Biochemist: The target is the energy transducer TonB from Bacteroidota: MGLEAFYKYIGANYKIPEEVTKNKLKGRVFASFIVEKDGSLSNIKILRDMGYGTGEEAVRVLKESPKWKPGKINGKPVRTMYSLPISIKSE

The starting nanobody, numbered sequentially along its chain, is: QVQLVETGGGLVQAGGSLRLSCAASGRTSNIDTMAWFRQAPGTEREFVALIDYDGNANYADSVKGRFVISRDNDKNMAYLQMNSLKSEDTAIYYCGAWVRLGKGNRKFDAYDQYWGQGTQVTVSS

Structural biologist: Every structure and outcome here comes from computation, not from measured affinities.

Biochemist: With p.Asn58Glu + p.Lys107His + p.Tyr111Thr, does the binder attach better than before?

Structural biologist: No, it is predicted to attach less well, so the starting design remains the running best. In CDR2, Glu58 loses asparagine's hydrogen bond to target Arg48. In CDR3, His107 gains contact with target Ile16 and Lys89, but Thr111 trades tyrosine's packing against target Tyr7 and Ser87 for a hydrogen bond to Tyr7. Either loss could matter.

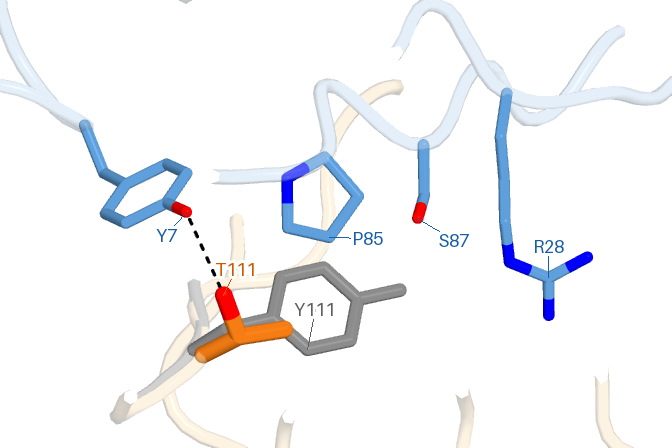
The p.Tyr111Thr site near target Tyr7, Pro85 and Ser87, with the old side chain gray, the new one orange and target residues blue. Dashes in these pictures mark polar contacts in a single prediction; the discussion ignores those that don't recur across predictions.

Biochemist: Does p.Gly104Glu + p.Asp109Glu + p.Gln113Ser hold the target more firmly than the running best?

Structural biologist: No, about as firmly in the prediction, and it is not kept. Glu109 preserves aspartate's salt bridge to target Lys89 and backbone hydrogen bond to target Ser87. Glu104 loses glycine's backbone bond to Lys89, while Ser113 replaces a residue that hardly reached the target.

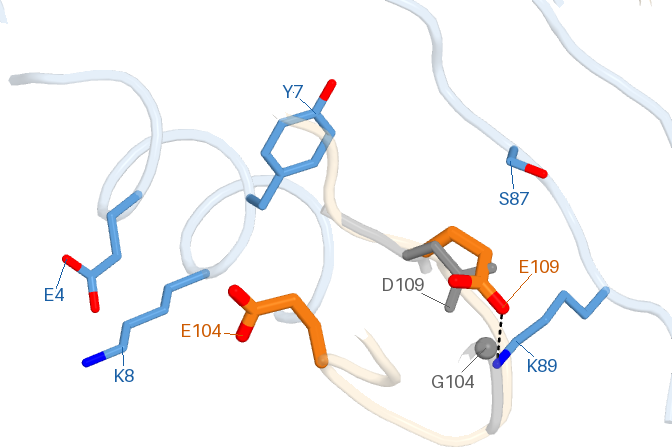
The p.Asp109Glu + p.Gly104Glu sites with target Tyr7, Ser87 and Lys89.

Biochemist: How does p.Lys103Ser + p.Gly104Val + p.Gln113Glu alter recognition of the target?

Structural biologist: Predicted recognition improves, and this becomes the running best. Ser103 hydrogen-bonds to target Lys89, where lysine had no lasting contact. Val104 exchanges glycine's backbone bond for packing against Tyr7 on the target's helix, and Glu113 hydrogen-bonds to the backbone of target Ser83. All are plausible contributors, but their effects cannot be separated.

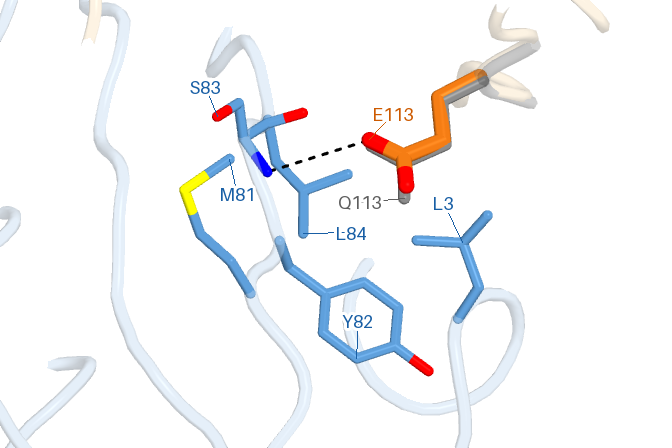
The p.Gln113Glu site with target Met81, Tyr82 and Ser83.

Biochemist: Would p.Asp32Val + p.Arg106Phe + p.Phe108Tyr outcompete the running best?

Structural biologist: No, it is expected to lose. Val32 in CDR1 still touches target Arg28 but cannot form aspartate's salt bridge. Phe106 stays peripheral, like the arginine. Tyr108 adds a hydrogen bond to the backbone of target Tyr14 but loses phenylalanine's contact with target Ile86.

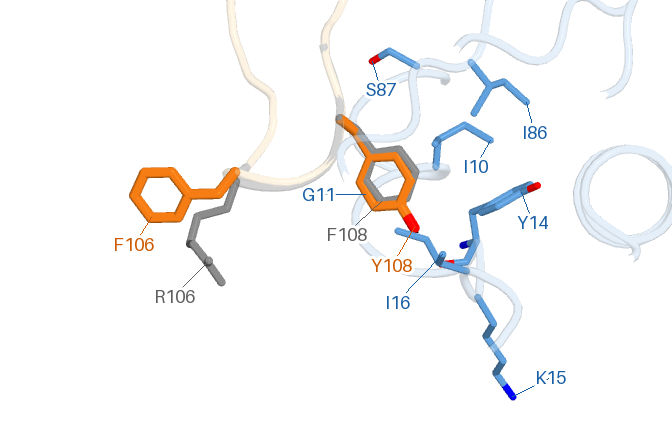
The p.Phe108Tyr + p.Arg106Phe sites with target Ile10, Tyr14, Ile16 and Ile86.

Biochemist: Does p.Asn56Ser make it bind better?

Structural biologist: No, predicted binding stays about the same, so Asn56 stays. This CDR2 residue's backbone hydrogen bond to target Arg48 disappears with serine, which suggests the bond contributes little.

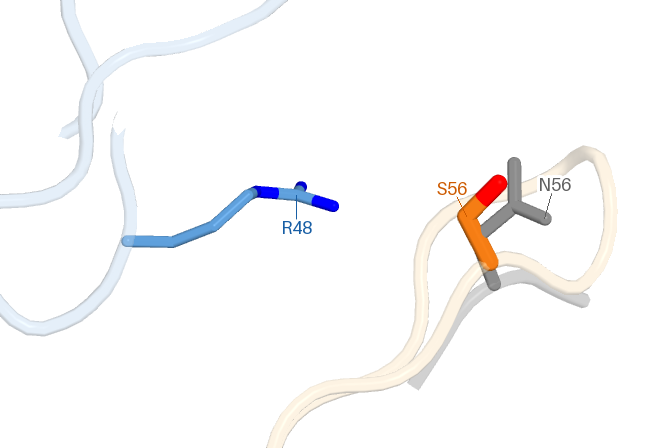
The p.Asn56Ser site with target Arg48.

Biochemist: After p.Ala57Thr, does the binder attach better?

Structural biologist: No, it is modelled to attach about as before, and the mutation is dropped. Both side chains only graze target Arg48. Binder Asp52 gains a salt bridge to target Arg28, without evident benefit.

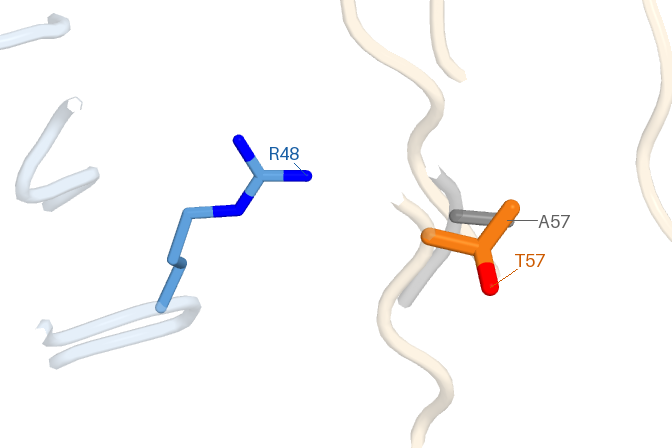
The p.Ala57Thr site with target Arg48.

Biochemist: Does p.Asn58Asp + p.Phe108Tyr + p.Glu113Trp leave the target more firmly bound?

Structural biologist: No, less firmly by prediction. Asp58 turns a hydrogen bond with target Arg48 into a salt bridge, and Tyr108 again bonds to the target Tyr14 backbone. Trp113 lies against target Met81 but gives up the bond to the Ser83 backbone. That loss may matter, as may the cost of burying the new polar groups.

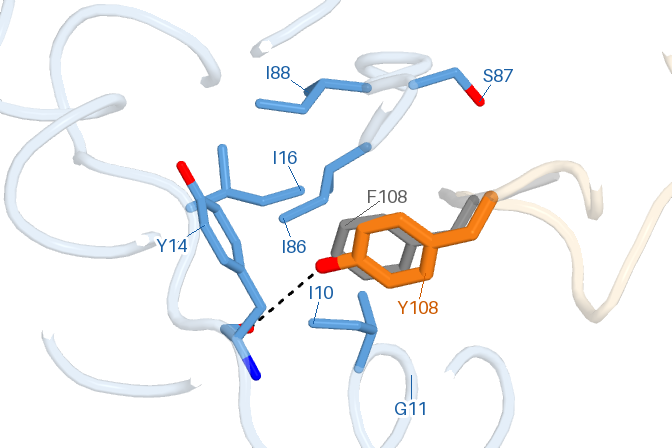
The p.Phe108Tyr site with target Ile10, Tyr14, Ile16 and Ile86.

Biochemist: What does p.Trp98Phe + p.Arg106Trp + p.Glu113Thr do to recognition?

Structural biologist: Predicted recognition is essentially unchanged, and the running best stands. Phe98 in CDR3 keeps tryptophan's packing against target Phe30, Ser83 and Pro85, but has no ring NH to bond to the Ser83 backbone. Thr113 preserves glutamate's bond to that backbone, and Trp106 now rests against target Glu91. The changes may be small or may cancel.

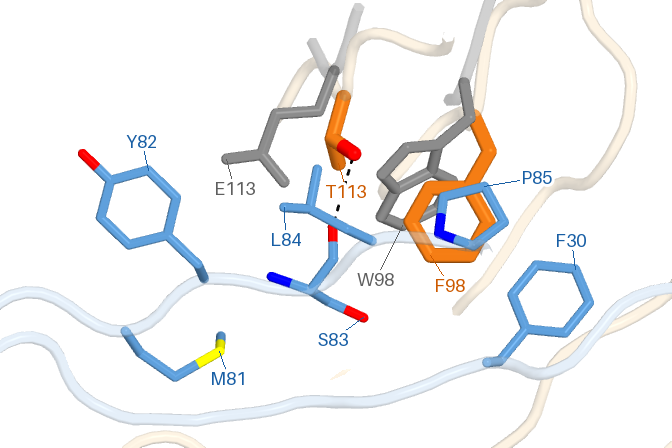
The p.Trp98Phe + p.Glu113Thr sites with target Phe30, Ser83 and Pro85.

Biochemist: Would p.Phe108Gly outcompete the running best?

Structural biologist: No, it is predicted to lose. Phe108 nestles among target Ile10, Gly11, Tyr14, Ile16 and Ile86, between helix, loop and strand. Glycine abandons all of that and only brushes target Ser87. The ring probably serves as a hydrophobic anchor.

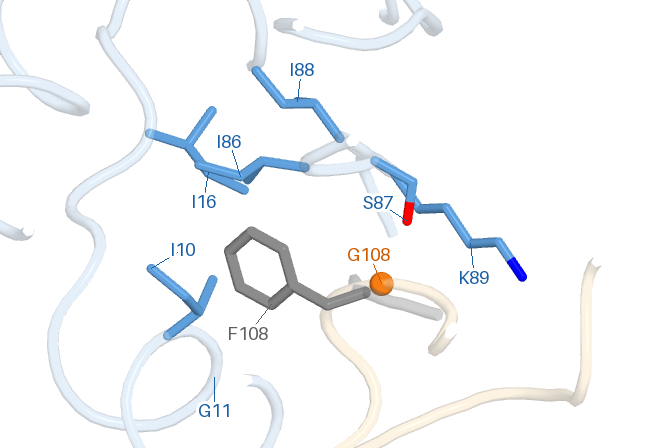
The p.Phe108Gly site with target Ile10, Gly11, Ile16 and Ile86.

Biochemist: Does p.Asn56Val + p.Asn58Asp + p.Phe108Tyr improve binding?

Structural biologist: No, computed binding is worse. Val56 keeps the backbone bond to target Arg48, Asp58 forms a salt bridge with that arginine, and Tyr108 adds its bond to target Tyr14. Binder Asp109 loses packing against target Lys89, but the contacts offer little else to explain the decline.

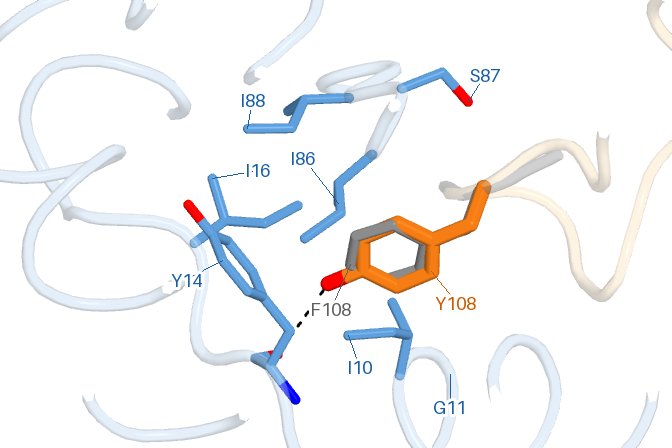
The p.Phe108Tyr site with target Gly11, Tyr14, Ile16 and Ile86.

Biochemist: With p.Asn58Ala + p.Arg100Ile + p.Lys107His, does the binder attach better?

Structural biologist: Yes, it is predicted to attach better, and these mutations join the running best. Arg100 sat near target Lys89, so neutral Ile100 may relieve repulsion despite making no stable contact. His107 keeps lysine's contacts with target Ile16 and Lys89 and adds a hydrogen bond to the Lys89 backbone. Ala58 touches target Arg48 without asparagine's hydrogen bond, while binder Asp52 and Asp54 gain salt bridges to target Arg28. The credit belongs to the combination.

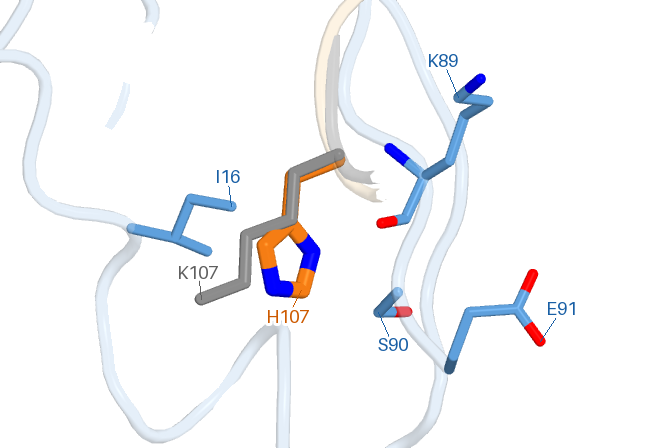
The p.Lys107His site with target Ile16, Lys89 and Glu91.

Biochemist: Does p.Tyr53Phe + p.Arg106Thr + p.Asp109Ser hold the target more firmly?

Structural biologist: No, less firmly in the model. Binder positions 53 and 106 are marginal contacts before and after. Ser109, however, loses aspartate's salt bridge to target Lys89 and its backbone bond to target Ser87, making it the likeliest cause.

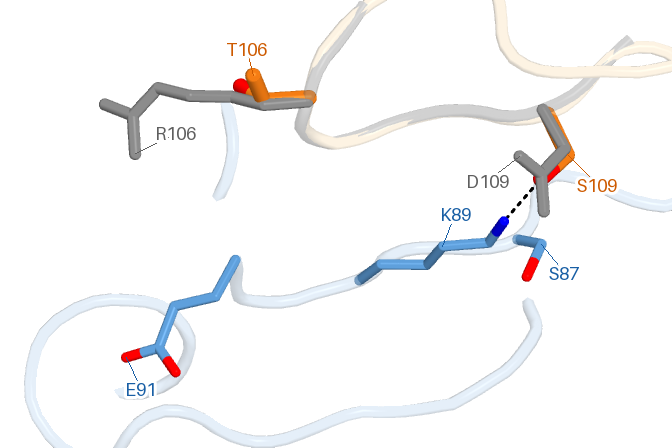
The p.Asp109Ser + p.Arg106Thr sites with target Ser87, Lys89 and Glu91.

Biochemist: How does p.Tyr53Phe + p.Asp109Thr + p.Ala110Thr alter recognition?

Structural biologist: Predicted recognition worsens. Phe53 drifts from target Arg28, and Thr110 sits against target Tyr7 as alanine did. Thr109 loses the links to target Ser87 and Lys89, and binder Ser103 also releases Lys89. This again suggests that an acid suits position 109, though both variants lacking one carry other mutations.

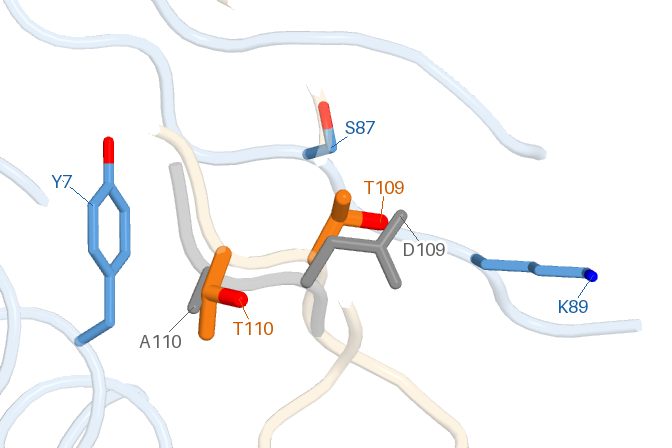
The p.Asp109Thr + p.Ala110Thr sites with target Tyr7, Ser87 and Lys89.

Biochemist: Would p.Trp98Asn outcompete the running best?

Structural biologist: Yes, the prediction suggests it would, and it becomes the running best. Asn98 gives up packing against target Phe30 but keeps the Pro85 contact and the hydrogen bond to the Ser83 backbone. Binder Glu113 gains contacts with target Tyr82 and Ser83, and binder Leu50 with target Leu47. Perhaps a smaller hydrogen-bonding side chain lets its neighbours settle against the target's strands.

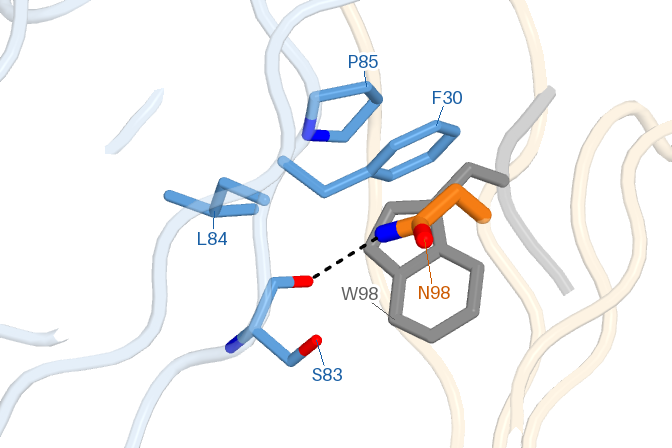
The p.Trp98Asn site with target Phe30, Ser83 and Pro85.

Biochemist: Does p.Phe108Tyr alone make it bind better?

Structural biologist: No, it is predicted to bind worse. Tyrosine keeps phenylalanine's packing and adds the bond to the target Tyr14 backbone, so the contacts alone do not explain this. The hydroxyl may crowd the pocket or cost too much to strip of water. It could also have contributed to the earlier declines with Tyr108.

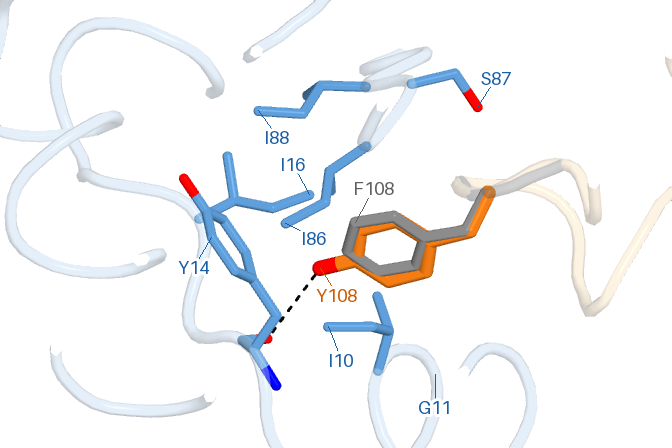
The p.Phe108Tyr site with target Ile10, Gly11, Tyr14 and Ile86.

Biochemist: After p.Phe108Trp, does the binder attach better?

Structural biologist: No, it is predicted to attach far less well. The larger ring also reaches target Ser87 and Ile88, but binder Asp109 loses its backbone bond to Ser87, and binder Arg106 loses a salt bridge to target Glu91. Tryptophan seems too bulky, disturbing the neighbouring loop.

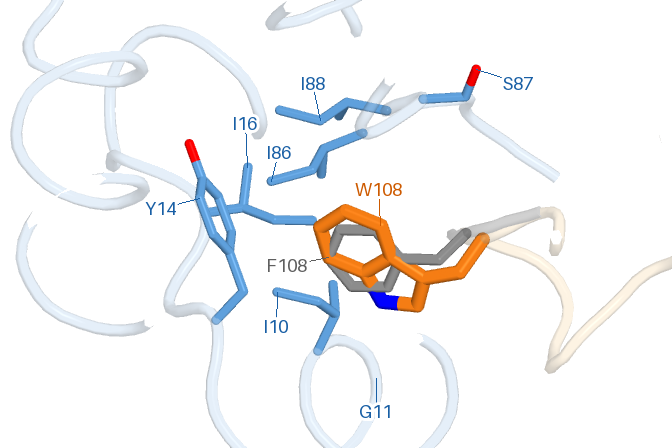
The p.Phe108Trp site with target Ile16, Ile86, Ser87 and Ile88.

Biochemist: Does p.Asn56Asp leave the target more firmly bound?

Structural biologist: No, just as firmly by prediction, so Asn56 remains. The backbone bond to target Arg48 persists, and the added charge forms no salt bridge.

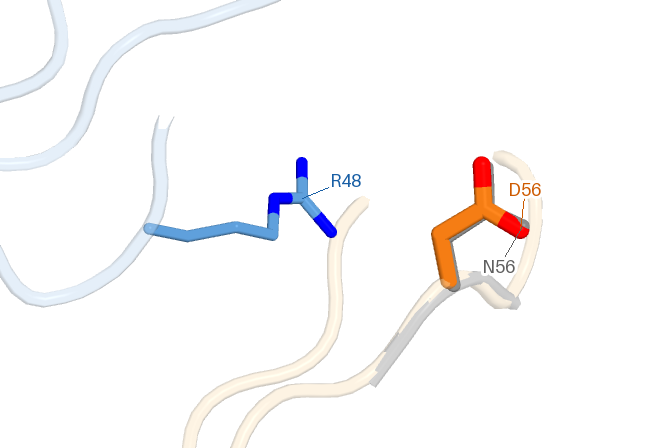
The p.Asn56Asp site with target Arg48.

Biochemist: What does p.Tyr111Phe do to recognition?

Structural biologist: Modelled recognition is about the same, and Tyr111 stays. Phenylalanine loses a hydrogen bond to target Ser87 but retains the packing against target Tyr7, Pro85 and Ser87. The ring appears to matter more than the hydroxyl.

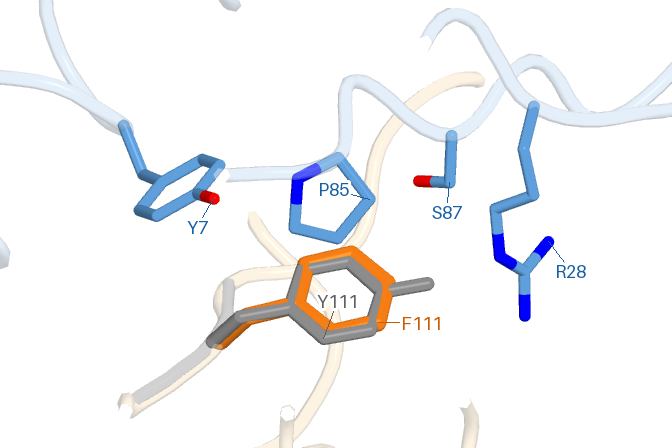
The p.Tyr111Phe site with target Tyr7, Pro85 and Ser87.

Biochemist: Would p.Ser103Thr outcompete the running best?

Structural biologist: Plausibly not; they are predicted to be evenly matched, so Ser103 stays. Threonine loses serine's hydrogen bond to target Lys89, which suggests that bond is dispensable here.

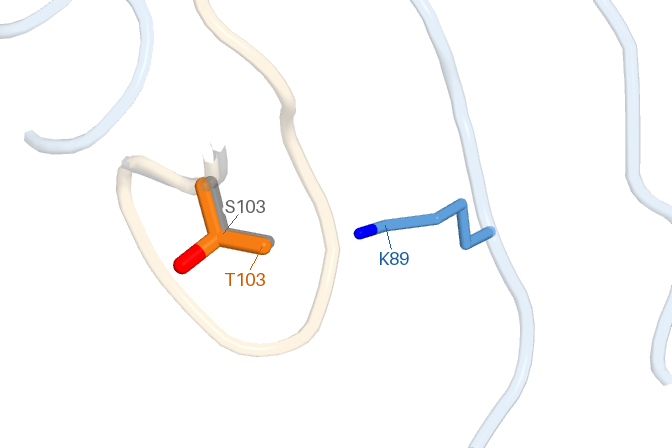
The p.Ser103Thr site with target Lys89.

Biochemist: Which design is best overall?

Structural biologist: The one carrying p.Asn58Ala + p.Trp98Asn + p.Arg100Ile + p.Lys103Ser + p.Gly104Val + p.Lys107His + p.Gln113Glu. It is predicted to bind far better than the start, with a confidently modelled interface.

Its sequence is: QVQLVETGGGLVQAGGSLRLSCAASGRTSNIDTMAWFRQAPGTEREFVALIDYDGNAAYADSVKGRFVISRDNDKNMAYLQMNSLKSEDTAIYYCGANVILGSVNRHFDAYDEYWGQGTQVTVSS

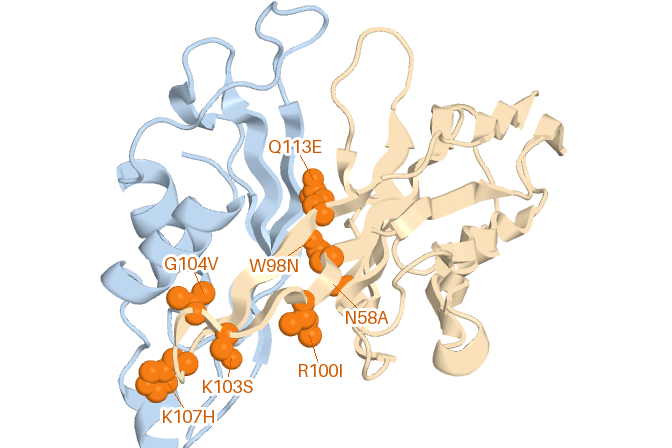
The final complex, with the target pale blue, the binder pale orange and side chains that differ from the start as orange spheres.

Biochemist: What does this target want from a binder?

Structural biologist: The predictions favor phenylalanine at binder position 108, in the pocket around target Ile10, Tyr14, Ile16 and Ile86. Beside it they favor an acid at 109, pairing with target Lys89 while its backbone bonds to Ser87, and an aromatic ring at 111 against target Tyr7 and Pro85. At 98, compact asparagine bonding to the target Ser83 backbone is preferred to tryptophan.

Val104, His107, Glu113 and neutral residues at binder positions 58, 100 and 103 belong to favored combinations, with their individual contributions unresolved. Binder Asp32, Asp52 and Asp54 complement target Arg28, with Asp52 also reaching Arg48, while framework Phe37, Phe47 and Trp115 cover the strand surface around target Leu47, Met81 and Ser83. Binder positions 56 and 57 tolerate the substitutions tried singly.

The predictions argue against glycine, tyrosine or especially tryptophan at 108, and more tentatively against losing the acid at 109 or placing one at 58. An extra hydrogen bond or a larger side chain is not favored merely because it touches more of the target.